The target was a bacterial MIP18 family-like domain-containing protein.

Target sequence: MSGLQINEAGSRTRPTRDALIEALCTVYDPEIPVNIYDLGLIYRLEVDAEGKVEVDMTLTAPACPVAGTLPHEVGRVIDAVPGVTDATIRLVWQPPWNQERMSDEAKFQLGLL

Starting antibody Fv, with heavy (HC) and light (LC) chains each numbered sequentially: VH: QVQLQESGPGLVKPSETLSLTCTVSGFSIRFSSRHWVRQAPGKGLEWLGVIAQSGTSYYNTPFTSRLTISVDTSKNQFSLKLSSVTAADTAVYYCARSELQALDHWGQGTLVTVSS VL: EIVLTQSPDFQSVTPKEKVTITCRASQSVNIYLHWYQQKPDQSPKLLIKHASTLVSGIPSRFSGSGSGTDFTLTINSLEAEDAATYYCQQSKSRLSTFGQGTKLEIK

The two are predicted to dock like this:
Amino acid sequence: MSGLQINEAGSRTRPTRDALIEALCTVYDPEIPVNIYDLGLIYRLEVDAEGKVEVDMTLTAPACPVAGTLPHEVGRVIDAVPGVTDATIRLVWQPPWNQERMSDEAKFQLGLL
Amino acid sequence: QVQLQESGPGLVKPSETLSLTCTVSGFSIRFSSRHWVRQAPGKGLEWLGVIAQSGTSYYNTPFTSRLTISVDTSKNQFSLKLSSVTAADTAVYYCARSELQALDHWGQGTLVTVSS
Amino acid sequence: EIVLTQSPDFQSVTPKEKVTITCRASQSVNIYLHWYQQKPDQSPKLLIKHASTLVSGIPSRFSGSGSGTDFTLTINSLEAEDAATYYCQQSKSRLSTFGQGTKLEIK
């Protein structure tokens, strides 16, 4: 019964939301020295029972040419989280990002708060 | 070409209020954080406080009861008032602005001596 | 309060040598650490922002590294004009603090 069998059939546990958020906090905007989670660029973060992760993210501006690499970086850090079996990163533009999506920490680092 | 310049009395009597103004040119101060930093003779840099774009102020712990930082955006100026001064407040006072919390522009500094 | 401790307090250095200065924070400041140079009778000048970003106009012999609690400023080939006092500063906290400074002199 017990703890061995509960965990050994799937020896991997599902990634936790906290672990996924920690990973996202390691990814920085190439122009703003604030991580993308605190900037409010993550619109959706879901993980299913098999450890498949879906991320909907945006950018601070639609025409940012260096941001083309940012979704790849997100995919890389999510893939490295224990328990992740697959990661799908989608770049979305609606609703448009604005400064109010930032955490208080991000607003502080930008000098707004 | 952003420039910051401190102005105010160079001599202040003990127990009185030290008052300095930072005049800024080449940039609107509305879009930055405005800081005061001081340096006692022969000593290191001491951060005094900041006023953020929102108008929120943060003051270093020893100064919370004596320090006020204020902004006059119409004159592109911000100011420092430090009340109840003693000889320990003798220092060069710098105004500075930050972008992303790094102090990228500094005034040239003004010496304020607290003496009878 | 986040205390920043620099090492060394003072160093006498020979031109062309590599110089390193360390800054240790009492708790994590992530990347929110900045380096300043102050020459005698001058205002401080920002050298490095956010741990490792070289400020425009600063010579490439200066570099910064680290994150969290341990940070290093490196001058790769010291020049005579680099004789100055160097300060680290953290902006992770609403209450910013400076290190005590490191004075570099030319031998």

All structures and outcomes here were computed, and none was confirmed by experiment.

The first mutant changed HC glutamine 53 to histidine, HC tyrosine 58 to leucine, LC isoleucine 31 to leucine and LC tyrosine 32 to isoleucine. Predicted binding was greatly reduced. Originally, HC Gln53 had met target Gly111 and Leu112, HC Tyr58 target Phe108 and Leu113, LC Ile31 target Tyr28, and LC Tyr32 target Pro33 and Gln109. The mutant could not be placed reliably, and no single substitution could be blamed.

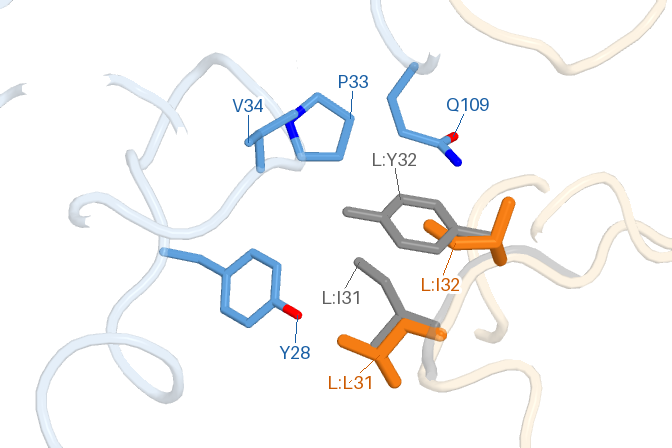
LC tyrosine 32 to isoleucine and isoleucine 31 to leucine, overlaid on the parent pose, with old side chains gray, new ones orange, and target Tyr28, Pro33 and Gln109 blue. Here and below, any dashes link polar atoms that lie close in one sampled model; the text follows the consensus of the predictions, so the two can differ.

Changing HC alanine 52 to valine, in CDR-H2, reduced predicted binding. Valine lay against target Leu113 as alanine had, but nearby HC Ser54 lost a hydrogen bond to the backbone of target Leu112 and gained contact with Leu113. The branched side chain probably nudged the loop out of position.

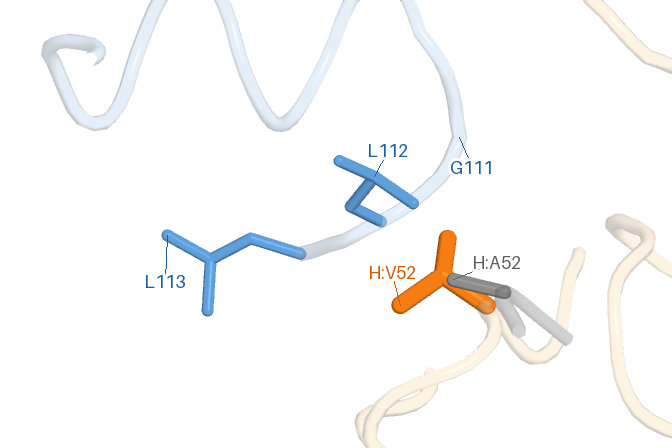
HC alanine 52 to valine, beside target Gly111, Leu112 and Leu113.

LC tyrosine 32 to isoleucine, on its own, sharply reduced predicted binding. This CDR-L1 tyrosine had hydrogen-bonded to the backbone of target Pro33 and rested against Gln109. Isoleucine offers neither a flat ring nor a polar group, a plausible explanation, although the new arrangement was too uncertain to inspect.

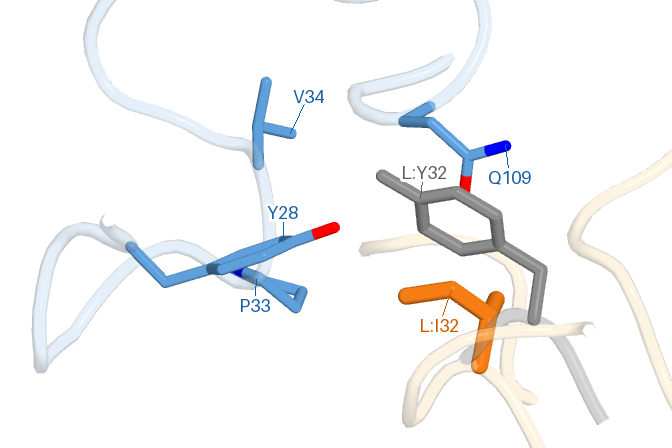
LC tyrosine 32 to isoleucine, near target Tyr28, Pro33 and Gln109.

The next mutant combined HC alanine 52 to leucine, HC tyrosine 58 to leucine, HC leucine 100 to methionine and LC arginine 94 to tyrosine. Predicted binding was much reduced, and no dependable complex emerged. Tyrosine could not reproduce the salt bridge from LC Arg94 to target Glu105, while the HC substitutions reshaped side chains facing target Pro33, Phe108, Leu110 and Leu113. Any of these could have contributed.

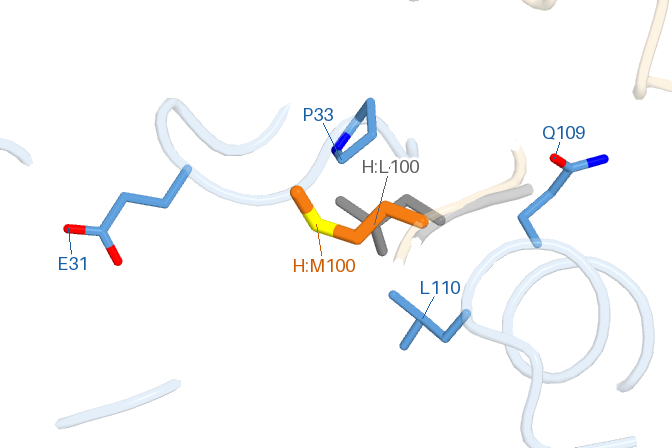
HC leucine 100 to methionine, overlaid on the parent pose near target Pro33 and Leu110.

With HC glutamine 101 to glycine, in CDR-H3, predicted binding was severely reduced. The glutamine had lain against target Phe108 and Gln109 and hydrogen-bonded to the Phe108 backbone. Glycine removed that side chain and may also have loosened the loop; the antibody's position became uncertain.

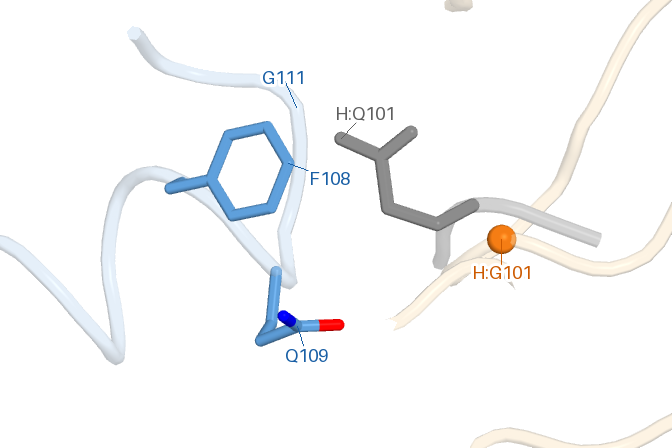
HC glutamine 101 to glycine, with target Phe108, Gln109 and Gly111.

HC alanine 52 to leucine, tested alone, greatly reduced predicted binding. Alanine had fitted against target Leu113, whereas leucine gave no trustworthy placement. Together with the milder loss for valine, this suggested a tight space in which added bulk was increasingly costly.

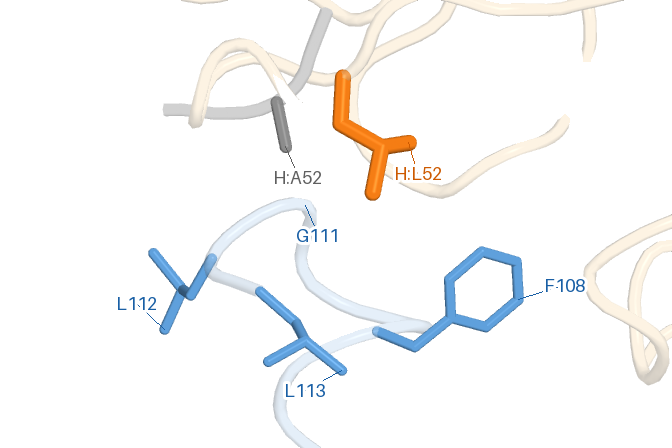
HC alanine 52 to leucine, near target Phe108, Leu112 and Leu113.

HC glutamine 101 to phenylalanine, LC tyrosine 32 to histidine and LC arginine 94 to tryptophan together left predicted binding far lower. The new contacts could not be established. Phenylalanine lacked the amide with which HC Gln101 had engaged the target Phe108 backbone, and tryptophan lacked the charge that had paired LC Arg94 with target Glu105. The histidine's effect could not be separated from theirs.

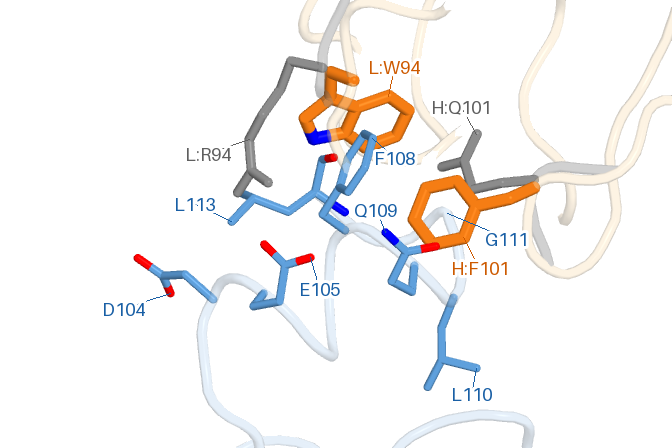
LC arginine 94 to tryptophan and HC glutamine 101 to phenylalanine, overlaid on the parent pose near target Glu105, Phe108 and Gln109.

Changing HC leucine 100 to phenylalanine improved predicted binding, and this mutant became the parent sequence. Both side chains reached from CDR-H3 to target Pro33 and Leu110, so no new partner explained the gain. The longer reach of phenylalanine may have covered this hydrophobic patch more fully.

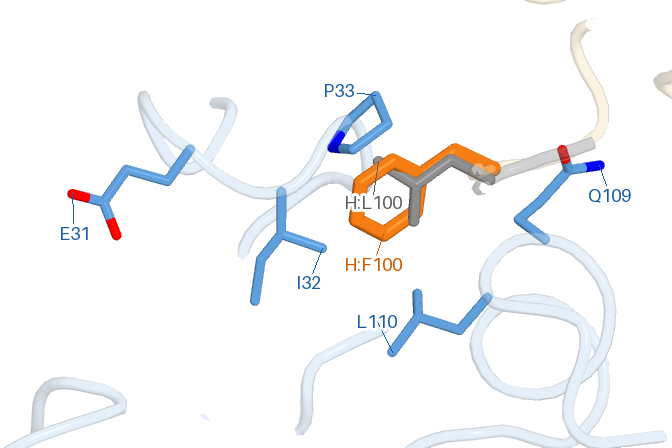
HC leucine 100 to phenylalanine, beside target Pro33 and Leu110.

HC tyrosine 58 to tryptophan was then combined with LC isoleucine 31 to glycine and LC arginine 94 to glycine. Predicted binding was strongly reduced. In the parent, HC Tyr58 and LC Arg94 both contacted target Phe108, and LC Ile31 lay against target Tyr28 and Pro33. The glycines removed contact surface and tryptophan may have crowded its site, but the model was too uncertain to say which mattered.

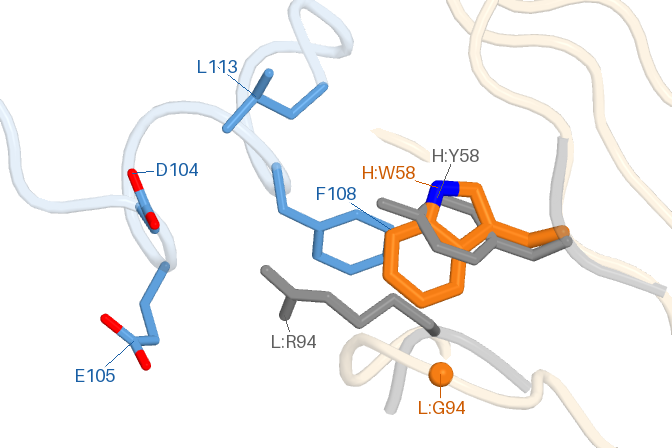
HC tyrosine 58 to tryptophan and LC arginine 94 to glycine, overlaid on the parent pose near target Glu105, Phe108 and Leu113.

Four HC substitutions, serine 33 to tyrosine, glutamine 53 to serine, tyrosine 58 to phenylalanine and phenylalanine 100 to methionine, greatly reduced predicted binding. HC Ser33 had hydrogen-bonded to the backbone of target Gly111, where a tyrosine might not fit. That remained conjecture, since the other three residues also contacted the target and the complex was poorly defined.

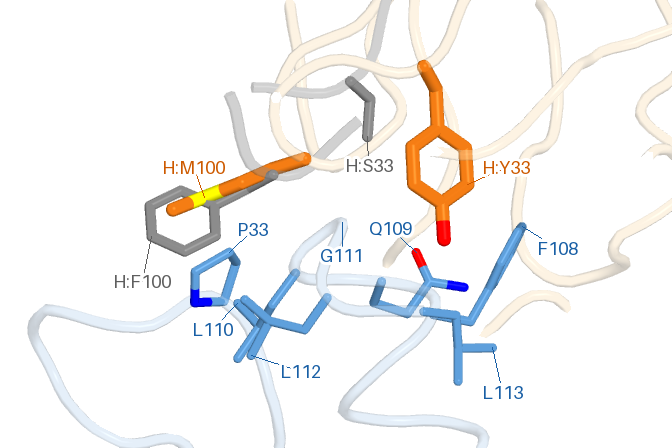
HC phenylalanine 100 to methionine and serine 33 to tyrosine, with target Pro33, Leu110 and Gly111.

Another mutant carried HC serine 33 to leucine, HC glutamine 101 to isoleucine and LC tyrosine 32 to tryptophan. Predicted binding fell steeply. The original residues had hydrogen-bonded to the target backbone at Gly111, Phe108 and Pro33, respectively. Leucine and isoleucine side chains cannot do so, and tryptophan holds its donor elsewhere. Lost hydrogen bonds were thus a likely cause, though no reliable structure showed it.

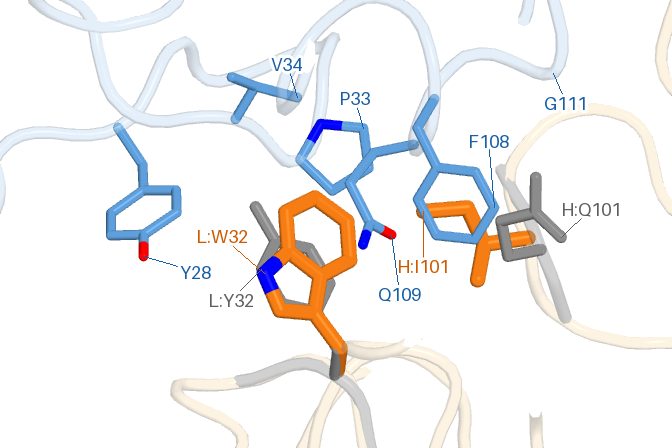
LC tyrosine 32 to tryptophan and HC glutamine 101 to isoleucine, overlaid on the parent pose near target Pro33, Phe108 and Gln109.

The HC substitutions arginine 30 to serine, phenylalanine 31 to serine, serine 57 to threonine and phenylalanine 100 to methionine left predicted binding essentially unchanged, and the parent sequence was retained. The first three positions had no consistent target contact before or after. HC Met100 still reached target Pro33 and Leu110, suggesting that a long, flexible hydrophobic side chain could replace the ring, at least in this combination.

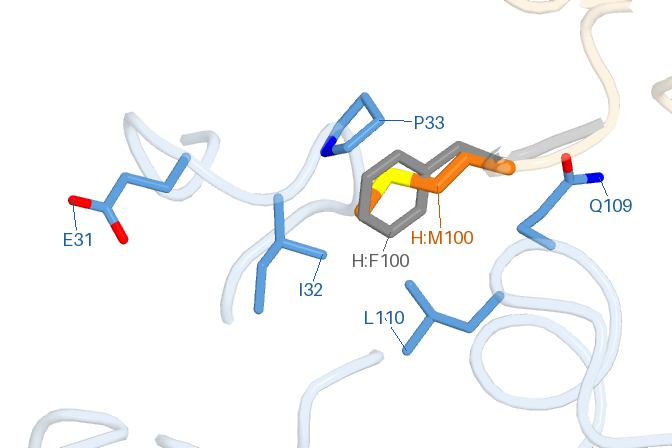
HC phenylalanine 100 to methionine, beside target Pro33 and Leu110.

With HC phenylalanine 31 to serine, LC serine 52 to threonine and LC valine 55 to glutamine, predicted binding was improved, and all three entered the parent sequence. Unlike the phenylalanine, HC Ser31 in CDR-H1 contacted target Leu110 and hydrogen-bonded to its backbone, while HC Gln53 fitted less closely against target Gly111. Neither CDR-L2 position engaged the target steadily. The serine was therefore a plausible contributor, but it was not tested alone.

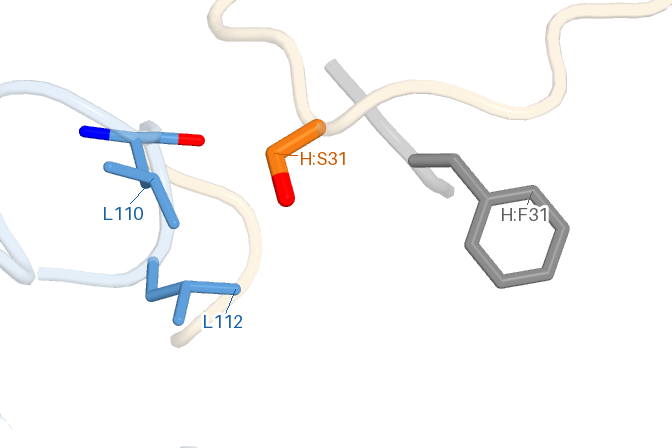
HC phenylalanine 31 to serine, near target Leu110 and Leu112, with the previous binder overlaid on the new pose.

HC serine 32 to tyrosine left predicted binding about the same and was not kept. The serine had only grazed target Leu110 and Gly111, and tyrosine found no lasting partner. HC Ser31 lost its interactions with target Leu110, perhaps offset by gains elsewhere: HC Ser33 hydrogen-bonded to the target Gly111 backbone, HC Gln53 settled against that glycine, and HC Tyr58 reached target Leu113.

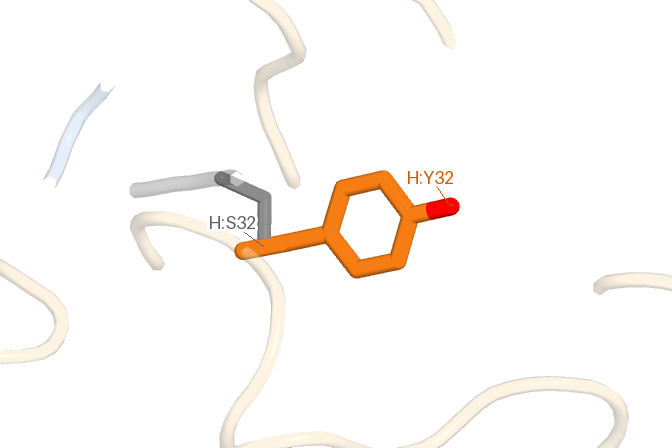
HC serine 32 to tyrosine, with no target residue close enough to draw.

The next mutant joined HC arginine 30 to serine and HC serine 57 to threonine with LC asparagine 30 to alanine and LC tyrosine 32 to histidine. Predicted binding improved, making this the parent sequence. LC His32 stayed against target Gln109 and now hydrogen-bonded to it, replacing the tyrosine's bond to the target Pro33 backbone. A smaller polar ring apparently suited the site.

The other positions were peripheral: HC Ser30 lost the arginine's faint contact with target Glu31, HC Thr57 made no steady contact, and LC Ala30 brushed target Tyr28 as asparagine had. Even so, the gain belonged to the set. HC Ser31 also lost its interactions with target Leu110, so these appeared dispensable.

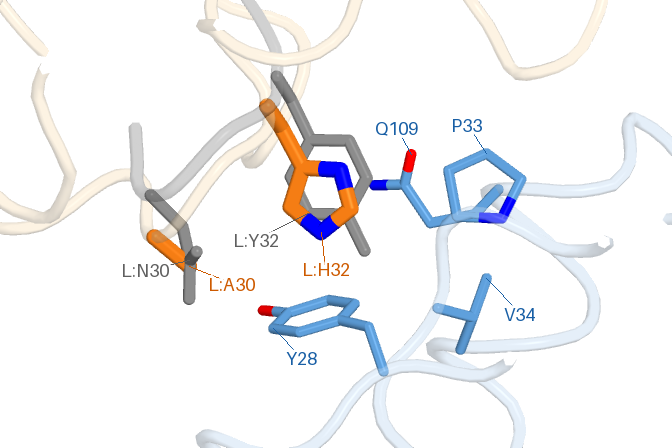
LC tyrosine 32 to histidine and asparagine 30 to alanine, with target Tyr28, Pro33 and Gln109.

After HC serine 32 to tryptophan, predicted binding was effectively unchanged, and the parent sequence stood. The serine's marginal contacts with target Leu110 and Gly111 disappeared, while HC Ser33 gained a hydrogen bond to the target Gly111 backbone. Like tyrosine, tryptophan seemed to be tolerated because it lay outside the interface.

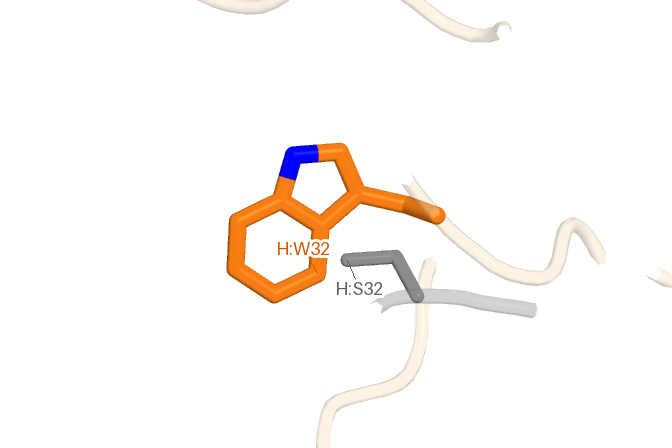
HC serine 32 to tryptophan, with no target residue near enough to show.

Combining HC threonine 56 to valine, HC phenylalanine 100 to isoleucine and LC histidine 50 to glutamine greatly reduced predicted binding. HC Val56 still skimmed target Leu113, and LC Gln50 still met target Pro33. HC Ile100, however, kept target Pro33 but lost Leu110, and LC Ile31 slipped away from target Pro33. A new bond from HC Ser33 to the target Gly111 backbone did not compensate. The short, branched isoleucine probably failed to span the patch, although its effect was not isolated.

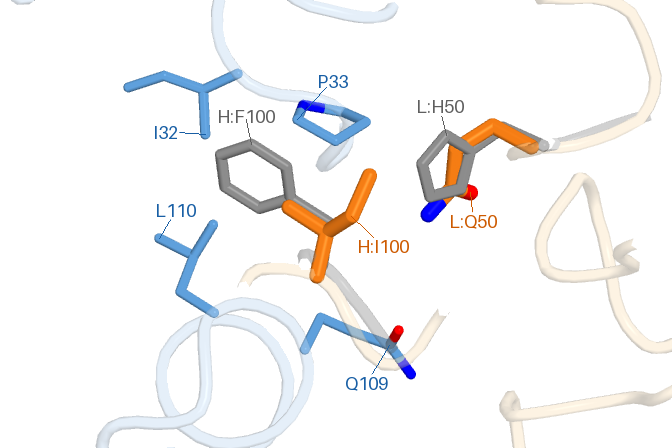
HC phenylalanine 100 to isoleucine and LC histidine 50 to glutamine, near target Pro33 and Leu110.

HC glutamine 101 to glycine, LC isoleucine 31 to asparagine and LC histidine 32 to tyrosine together brought a large reduction in predicted binding. HC Gly101 lost the hydrogen bond and contact with target Phe108 and scarcely reached Gln109. Polar LC Asn31 gave up the hydrophobic contacts with target Tyr28 and Pro33. LC Tyr32 remained against target Gln109 but bonded to the Pro33 backbone instead. The glycine had been damaging alone, so it probably explained much of the loss.

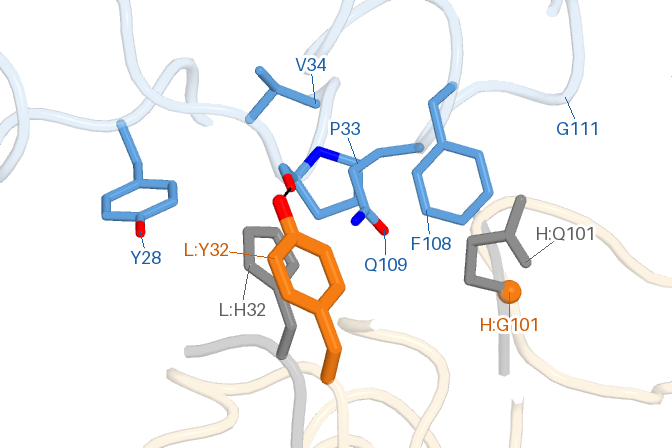
LC histidine 32 to tyrosine and HC glutamine 101 to glycine, with target Pro33, Phe108 and Gln109.

The best design carried HC Ser30, Ser31, Thr57 and Phe100, with LC Ala30, His32, Thr52 and Gln55. Its predicted binding was greatly improved over the start, and its interface was modelled with confidence.

Final sequence: VH: QVQLQESGPGLVKPSETLSLTCTVSGFSISSSSRHWVRQAPGKGLEWLGVIAQSGTTYYNTPFTSRLTISVDTSKNQFSLKLSSVTAADTAVYYCARSEFQALDHWGQGTLVTVSS VL: EIVLTQSPDFQSVTPKEKVTITCRASQSVAIHLHWYQQKPDQSPKLLIKHATTLQSGIPSRFSGSGSGTDFTLTINSLEAEDAATYYCQQSKSRLSTFGQGTKLEIK

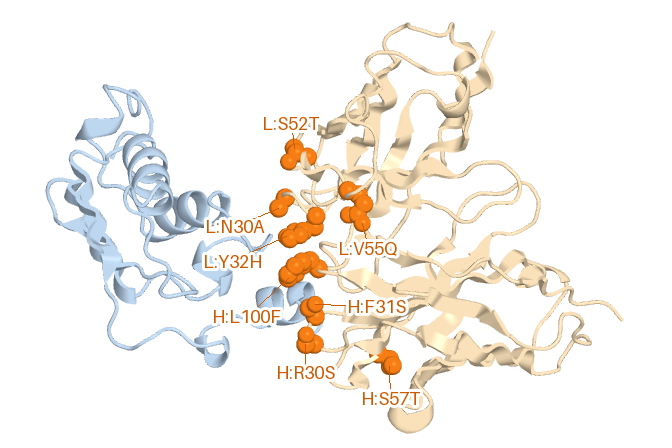
The final complex, with the target pale blue, the binder pale orange and the substituted side chains as orange spheres.

Overall, the predictions favored a binder that held the target's C-terminal residues together with its loop around Pro33. At HC 100 they favored a hydrophobic side chain spanning target Pro33 and Leu110, with phenylalanine preferred to leucine and methionine tolerated in one combination. They also favored HC Gln101 for its bond to the target Phe108 backbone, and a hydrogen-bonding ring at LC 32, histidine in the best design, against target Gln109. A small HC Ala52 appeared to let HC Gln53 and Ser54 bond to the backbone of target Gly111 and Leu112.

Other contacts seemed worth preserving, though none was tested singly: aromatic HC Tyr58 on target Phe108 and Leu113, hydrophobic LC Ile31 on target Tyr28 and Pro33, LC His50 on target Pro33, the LC Ser91 backbone bonded to target Gln109, and positive LC Lys92 and Arg94 paired with target Glu105. Large rings at HC 32 offered no predicted gain. The clearest things to avoid were extra bulk at HC 52, glycine at HC 101 and isoleucine at LC 32.